Scientist: The target is a zinc-finger domain-containing protein from an Acidobacteriota bacterium, or possibly one domain of it: MPDPKRRKDIKEKEFLGFAKSYLSEAFPNPQRNGCPRDSELTRMAEHPNETAHASVSQHLTRCSPCFNRYMELLAELKTRKAK

The starting minibinder is: MKKKKKEEEEEEELEEVMEFLKLIKKSPEENEEEIRKKAKRVLKIILKESKKPGGLSPREAFRLINDIAFAAGLPYIFDIDDLEEAVEKIIKEL

Modelled complex:
Amino acid sequence: MPDPKRRKDIKEKEFLGFAKSYLSEAFPNPQRNGCPRDSELTRMAEHPNETAHASVSQHLTRCSPCFNRYMELLAELKTRKAK
Amino acid sequence: MKKKKKEEEEEEELEEVMEFLKLIKKSPEENEEEIRKKAKRVLKIILKESKKPGGLSPREAFRLINDIAFAAGLPYIFDIDDLEEAVEKIIKEL
């Protein structure tokens, strides 16, 4: 019977592996199919309301490269506006 | 023996998050109300895991919390680049 610390360490490894698998499977797009242009991502970052283009938002849920780029754009915009 | 408490609680929390992520991957539209009810606790667990050495990276945590927000019927949280602040905003919107 494993002690509680060992069981937690095993569960932690299991969780981290699951998270990596989940993110890989939830956001596949190695060939960049359907990726919006940088200008479209920028426009959405500037105007993040629910009436924006739904297709861009939906793509971000399925495309890790576009999601990561969008997060970069948000960070850049926040820096510029803080001036 | 009497202190088998924190490690067991953390084990249960991680299992809870994994089951929740399976729920939102499978049928988010059909389970939005259940997702919203459980999201607050799951988000707090994710934030805690991102603060641990060797745990979730900030990038991994940001992707997970935004996927949770979307599954809960919220827009992505796009104007916040601090993980803890983003989690607090999502919880407030639930």

How does it sit?

Colleague: Binder helix 1 runs along target K8, K11, F15, F18 and Y22, mixing salt bridges with nonpolar packing. Helix 3 meets target L23, F67 and M71, and the following loop reaches target M44 and Y70. These complexes are models, and every binding outcome is a prediction drawn from them, not a measurement. Each variant is compared with the baseline, the best design so far, and its swaps carry forward only if it improves on it.

Scientist: What does E60A do in binder helix 3?

Colleague: It is expected to make little difference, so the baseline stays. Glutamate forms a salt bridge with target K20 and rests against target L23, whereas alanine only grazes L23. That bridge seems dispensable in this design.

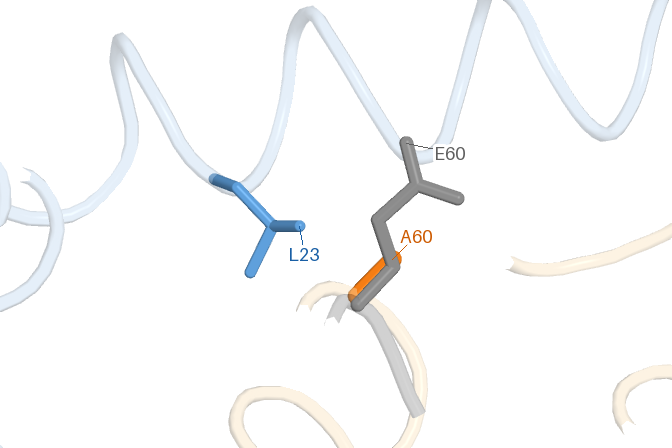
E60A beside target L23, with the old binder laid onto the new pose; close-ups show old side chains in gray, new ones in orange and target residues in blue. Each close-up shows one of several predicted models, with close polar atoms joined by dashes; the discussion ignores those that don't recur across predictions.

Scientist: And E49M/D67I, in helices 2 and 3?

Colleague: The pair is expected to help and becomes the baseline. Methionine keeps the contact with target F15 while removing a negative charge near target E12. Isoleucine trades aspartate's hydrogen bond to target Y22 for packing against target F27. Both plausibly suit these aromatic surroundings, but neither can be credited alone.

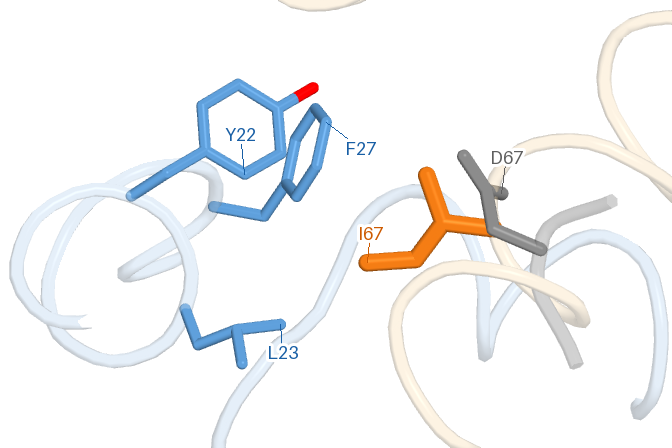
D67I with target Y22, L23 and F27.

Scientist: What about L21I in helix 1?

Colleague: It is expected to help greatly, giving a new baseline. Both residues lie against target F18 and Y22, and a backbone hydrogen bond to Y22 actually disappears. Farther away, binder R59 and R63 gain hydrogen bonds to target N68 and the target L60 backbone. Isoleucine's earlier branch may seat the binder differently, though the local contacts don't explain the gain.

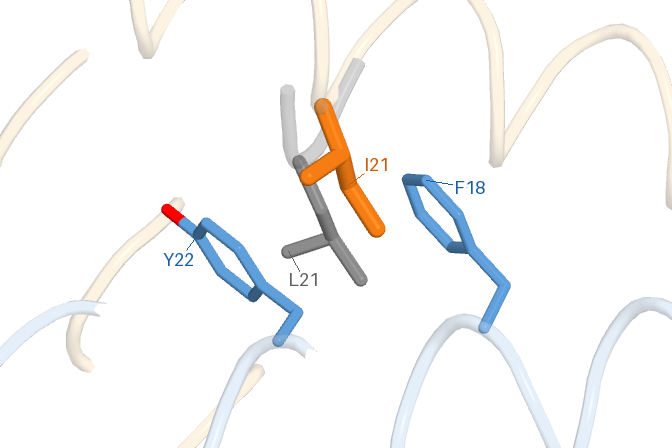
L21I with target F18 and Y22.

Scientist: Suppose position 60 gets valine, E60V?

Colleague: That is expected to hurt badly. Glutamate contacts target K20 and L23, but the variant has no reliable placement. Since alanine is tolerated on the earlier baseline, losing the charge is an incomplete explanation. Valine's branching may suit this helical site poorly.

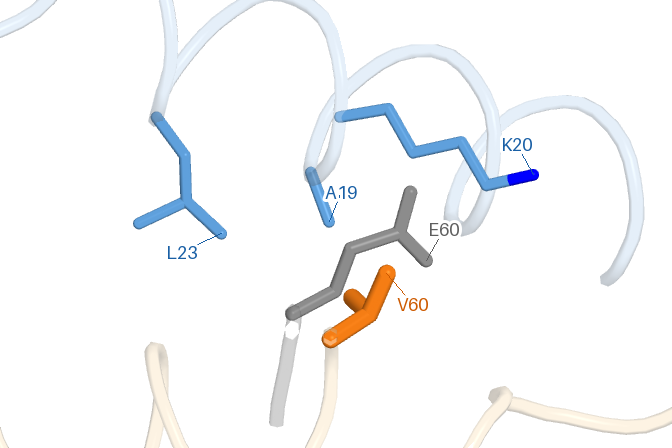
E60V with target A19, K20 and L23.

Scientist: How does L14R/Y76F fare?

Colleague: The combination is expected to hurt. In helix 1, arginine keeps leucine's contacts with target E12 and F15 but loses target K11, perhaps through charge repulsion. Binder E7 and E10 also lose packing. In the loop, phenylalanine adds target M44, L60 and F67 to tyrosine's S57 and T61, so broader contact there doesn't rescue the pair.

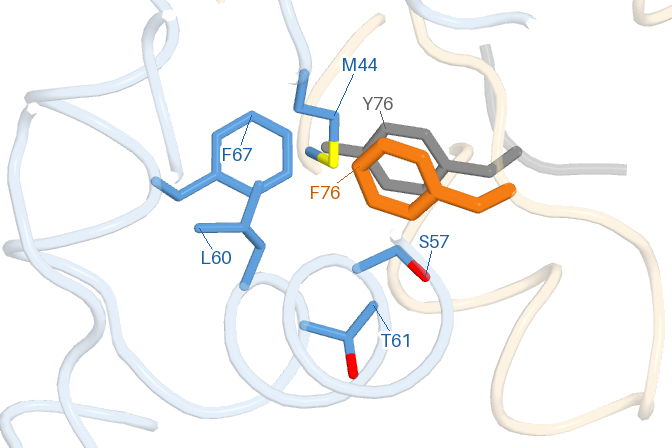
Y76F with target M44, S57, L60, T61 and F67.

Scientist: What happens with L56M/R59L?

Colleague: They are expected to hurt considerably. In the loop before helix 3, methionine retains target F15 but loses target L16. Leucine at 59 still lies against target F67 and M71, yet cannot make arginine's hydrogen bond to target N68. Either loss could matter.

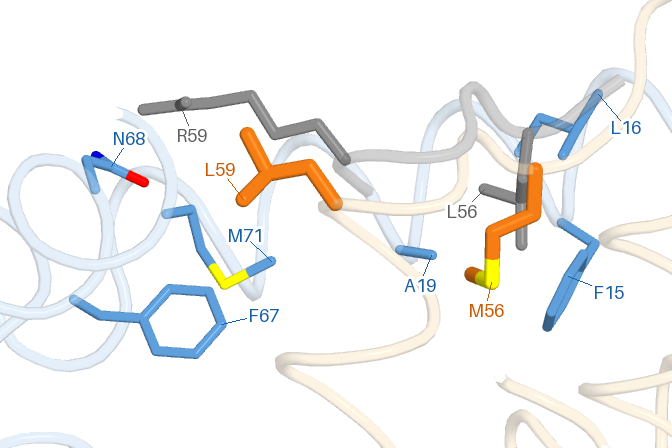
R59L and L56M with target F15, L16, A19, F67, N68 and M71.

Scientist: And F62L/D79P?

Colleague: Those are also expected to hurt a lot. The helix 3 phenylalanine covers target F67 and M71, while the smaller leucine only brushes F67. Proline in the loop meets target P48, Y70 and L74 but gives up aspartate's salt bridge to target K78. Its rigidity may also reshape the loop, since binder F78 loses target M44.

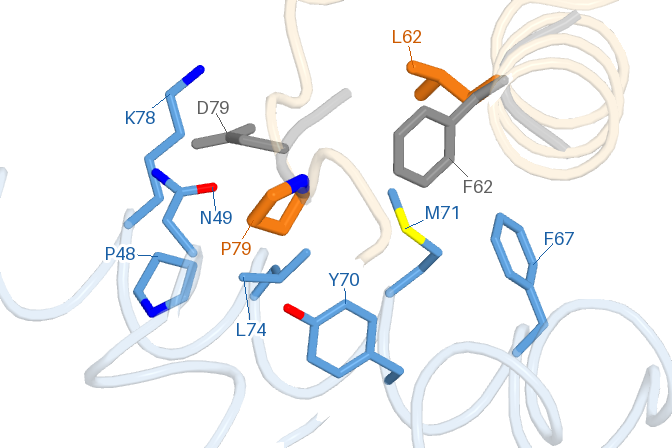
D79P and F62L with target P48, N49, F67, Y70, M71, L74 and K78.

Scientist: What of K52Y, in the loop after helix 2?

Colleague: This swap is expected to hurt sharply. Lysine pairs with target E12, despite lying near the positive target K8. Neutral tyrosine hardly reaches E12, and binder R59 loses target F67 and N68. The charge pairing may help position the binder.

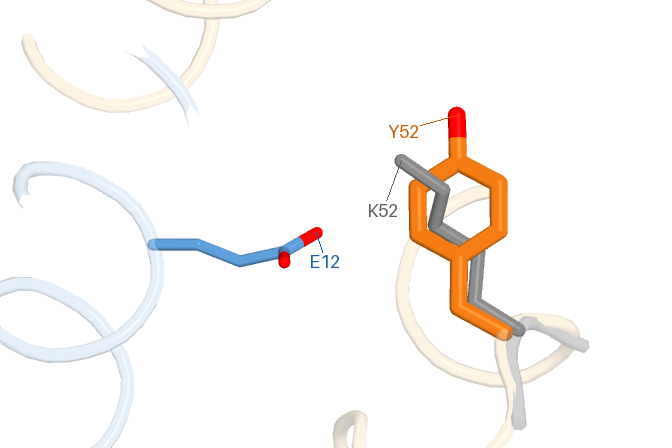
K52Y beside target E12, with the old binder laid onto the new pose.

Scientist: How about E60W/R63L, both in helix 3?

Colleague: Together they are expected to hurt severely, and no dependable pose emerges. The swaps remove glutamate's bridge to target K20 and arginine's hydrogen bonds to target S64 and the target L60 backbone. Tryptophan might also crowd the site, but the effects can't be separated.

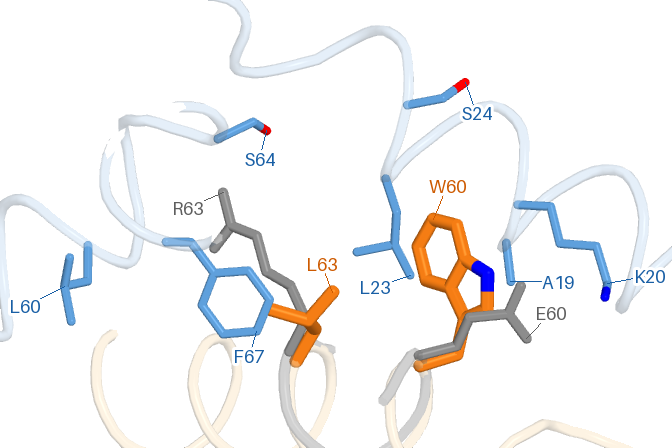
R63L and E60W laid onto the earlier design's pose, with target A19, K20, L23, S24, L60, S64 and F67.

Scientist: Then F78I, in the loop after helix 3?

Colleague: It is expected to hurt a great deal. Phenylalanine nestles against target M44, P48 and H53, with a backbone hydrogen bond to target Y70. Isoleucine keeps no consistent contact, suggesting that this patch needs the ring's reach and flat face.

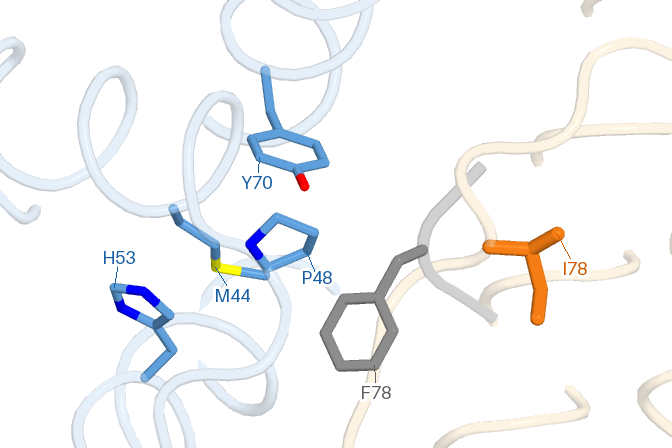
F78I with target M44, P48, H53 and Y70.

Scientist: What do R59N/I80K do?

Colleague: They are expected to hurt heavily. Arginine's contacts with target F67, N68 and M71 go, as does the helix 4 isoleucine's packing on M71. Neither replacement engages the target steadily, and the binder shifts. Asparagine may be too short, or lysine too polar for that surface.

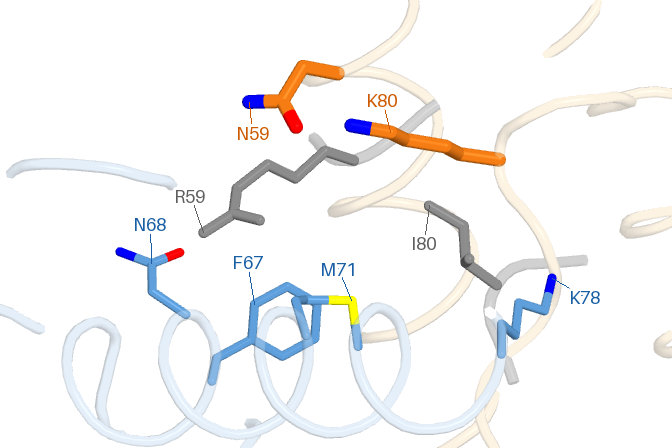
R59N and I80K with target F67, N68, M71 and K78.

Scientist: And L56D/L64V?

Colleague: This variant is expected to hurt badly, with its placement left uncertain. In the baseline, binder L56 covers target F15 and L16, and binder L64 in helix 3 covers target Y22 and L23. Aspartate brings charge to a greasy patch and valine shortens the reach, so either could be responsible.

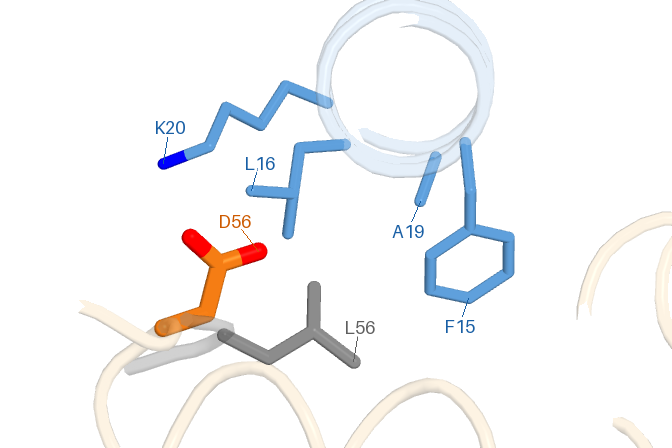
L56D laid onto the earlier design's pose, with target F15, L16, A19 and K20.

Scientist: What about L56Q by itself?

Colleague: Alone, it is expected to hurt greatly, again without a trustworthy pose. Glutamine is uncharged, but its polar amide is probably a poor substitute against target F15 and L16. This isolates binder L56 as important, and the methionine variant hints that shape may count too.

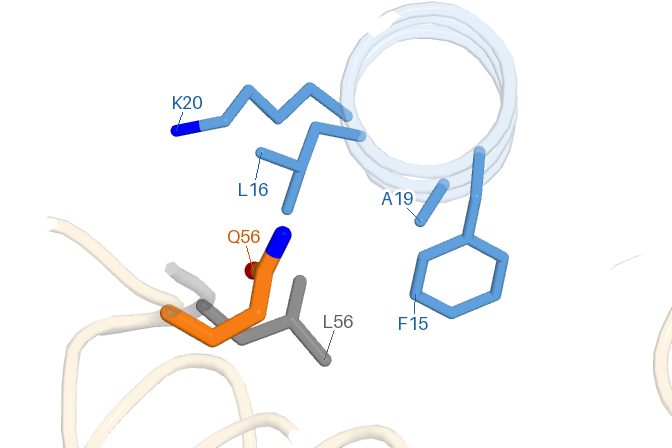
L56Q laid onto the earlier design's pose, with target F15, L16, A19 and K20.

Scientist: How does R63S compare?

Colleague: It is expected to hurt substantially. Serine still touches target L23 and F67 but loses the hydrogen bonds to target S64 and the target L60 backbone. Arginine's long chain and hydrogen-bonding tip seem to be needed together.

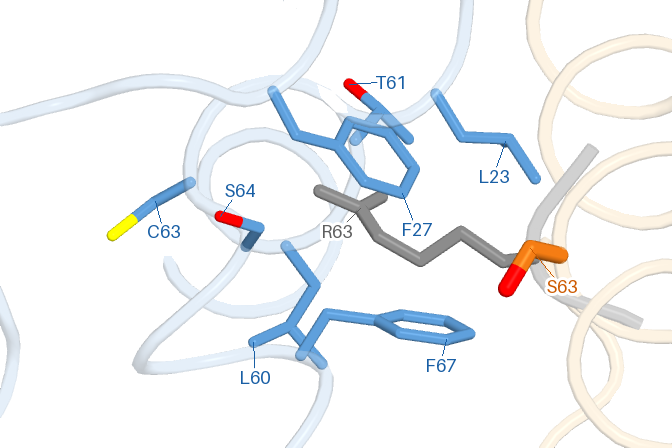
R63S with target L23, F27, L60, T61, C63, S64 and F67.

Scientist: And M18Y in helix 1?

Colleague: Tyrosine is expected to hurt a lot. Flexible methionine fits among target E14, F15 and F18, whereas the variant can't be placed with confidence. A rigid ring may be too bulky there.

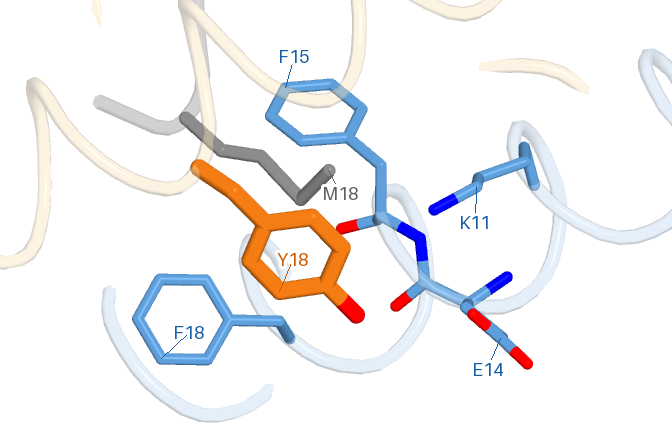
M18Y with target K11, E14, F15 and F18.

Scientist: What comes of L14F/F70N?

Colleague: These swaps are expected to help, and they join the baseline. Phenylalanine keeps leucine's contacts with target K11, E12 and F15 and extends to target K8. In helix 3, asparagine meets target T61 where the old ring met target Q58. The new ring at 14 may cover the lysines' nonpolar stems better, although either swap could supply the gain.

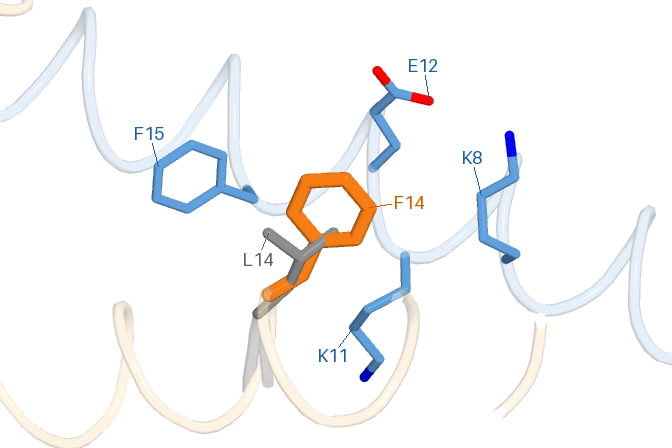
L14F with target K8, K11, E12 and F15.

Scientist: And E7Y/F62G?

Colleague: That pair is expected to hurt, so the baseline holds. Tyrosine in helix 1 adds target K8 to glutamate's contacts with target P4 and K5. Glycine loses target M71, scarcely meets target F67 and may loosen helix 3. This echoes the variant containing F62L, but neither isolates position 62.

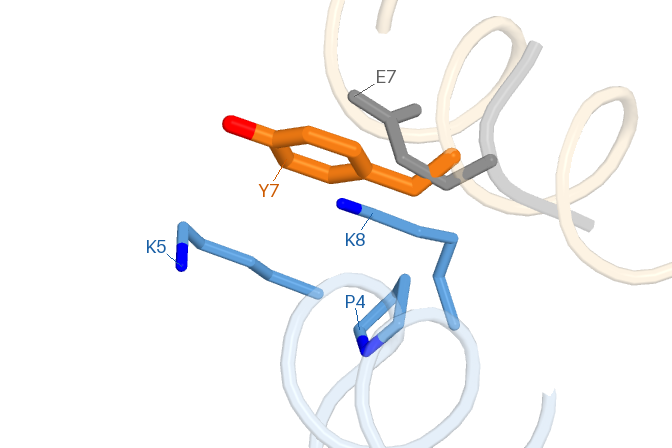
E7Y with target P4, K5 and K8.

Scientist: Which design comes out best overall?

Colleague: The one carrying L14F/L21I/E49M/D67I/F70N, which has a confidently modeled interface and is predicted to bind far better than the start. Its sequence is: MKKKKKEEEEEEEFEEVMEFIKLIKKSPEENEEEIRKKAKRVLKIILKMSKKPGGLSPREAFRLINIIANAAGLPYIFDIDDLEEAVEKIIKEL

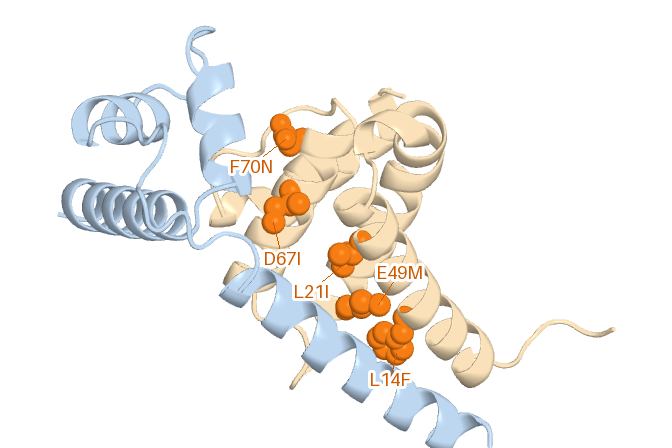
The whole final complex, with the target pale blue, the binder pale orange and side chains that differ from the start as orange spheres.

Scientist: So what does this target want from a binder?

Colleague: The predictions favor closely fitted nonpolar side chains over target F15, L16, F18 and Y22: flexible methionine at binder 18, isoleucine at 21 and leucine at 56. They also favor an aromatic ring at binder 78 against target M44, P48 and H53, and arginine at 63 for packing and hydrogen bonding. Lysine at 52 is preferred to tyrosine, though its bridge to target E12 is absent from the final model.

Support for binder F14, M49, I67 and N70, and for keeping R59, F62, L64, D79 and I80, comes only from paired swaps. The models argue against polar residues at 56, a bulky ring at 18, valine at 60, and shorter side chains at 63 or 78.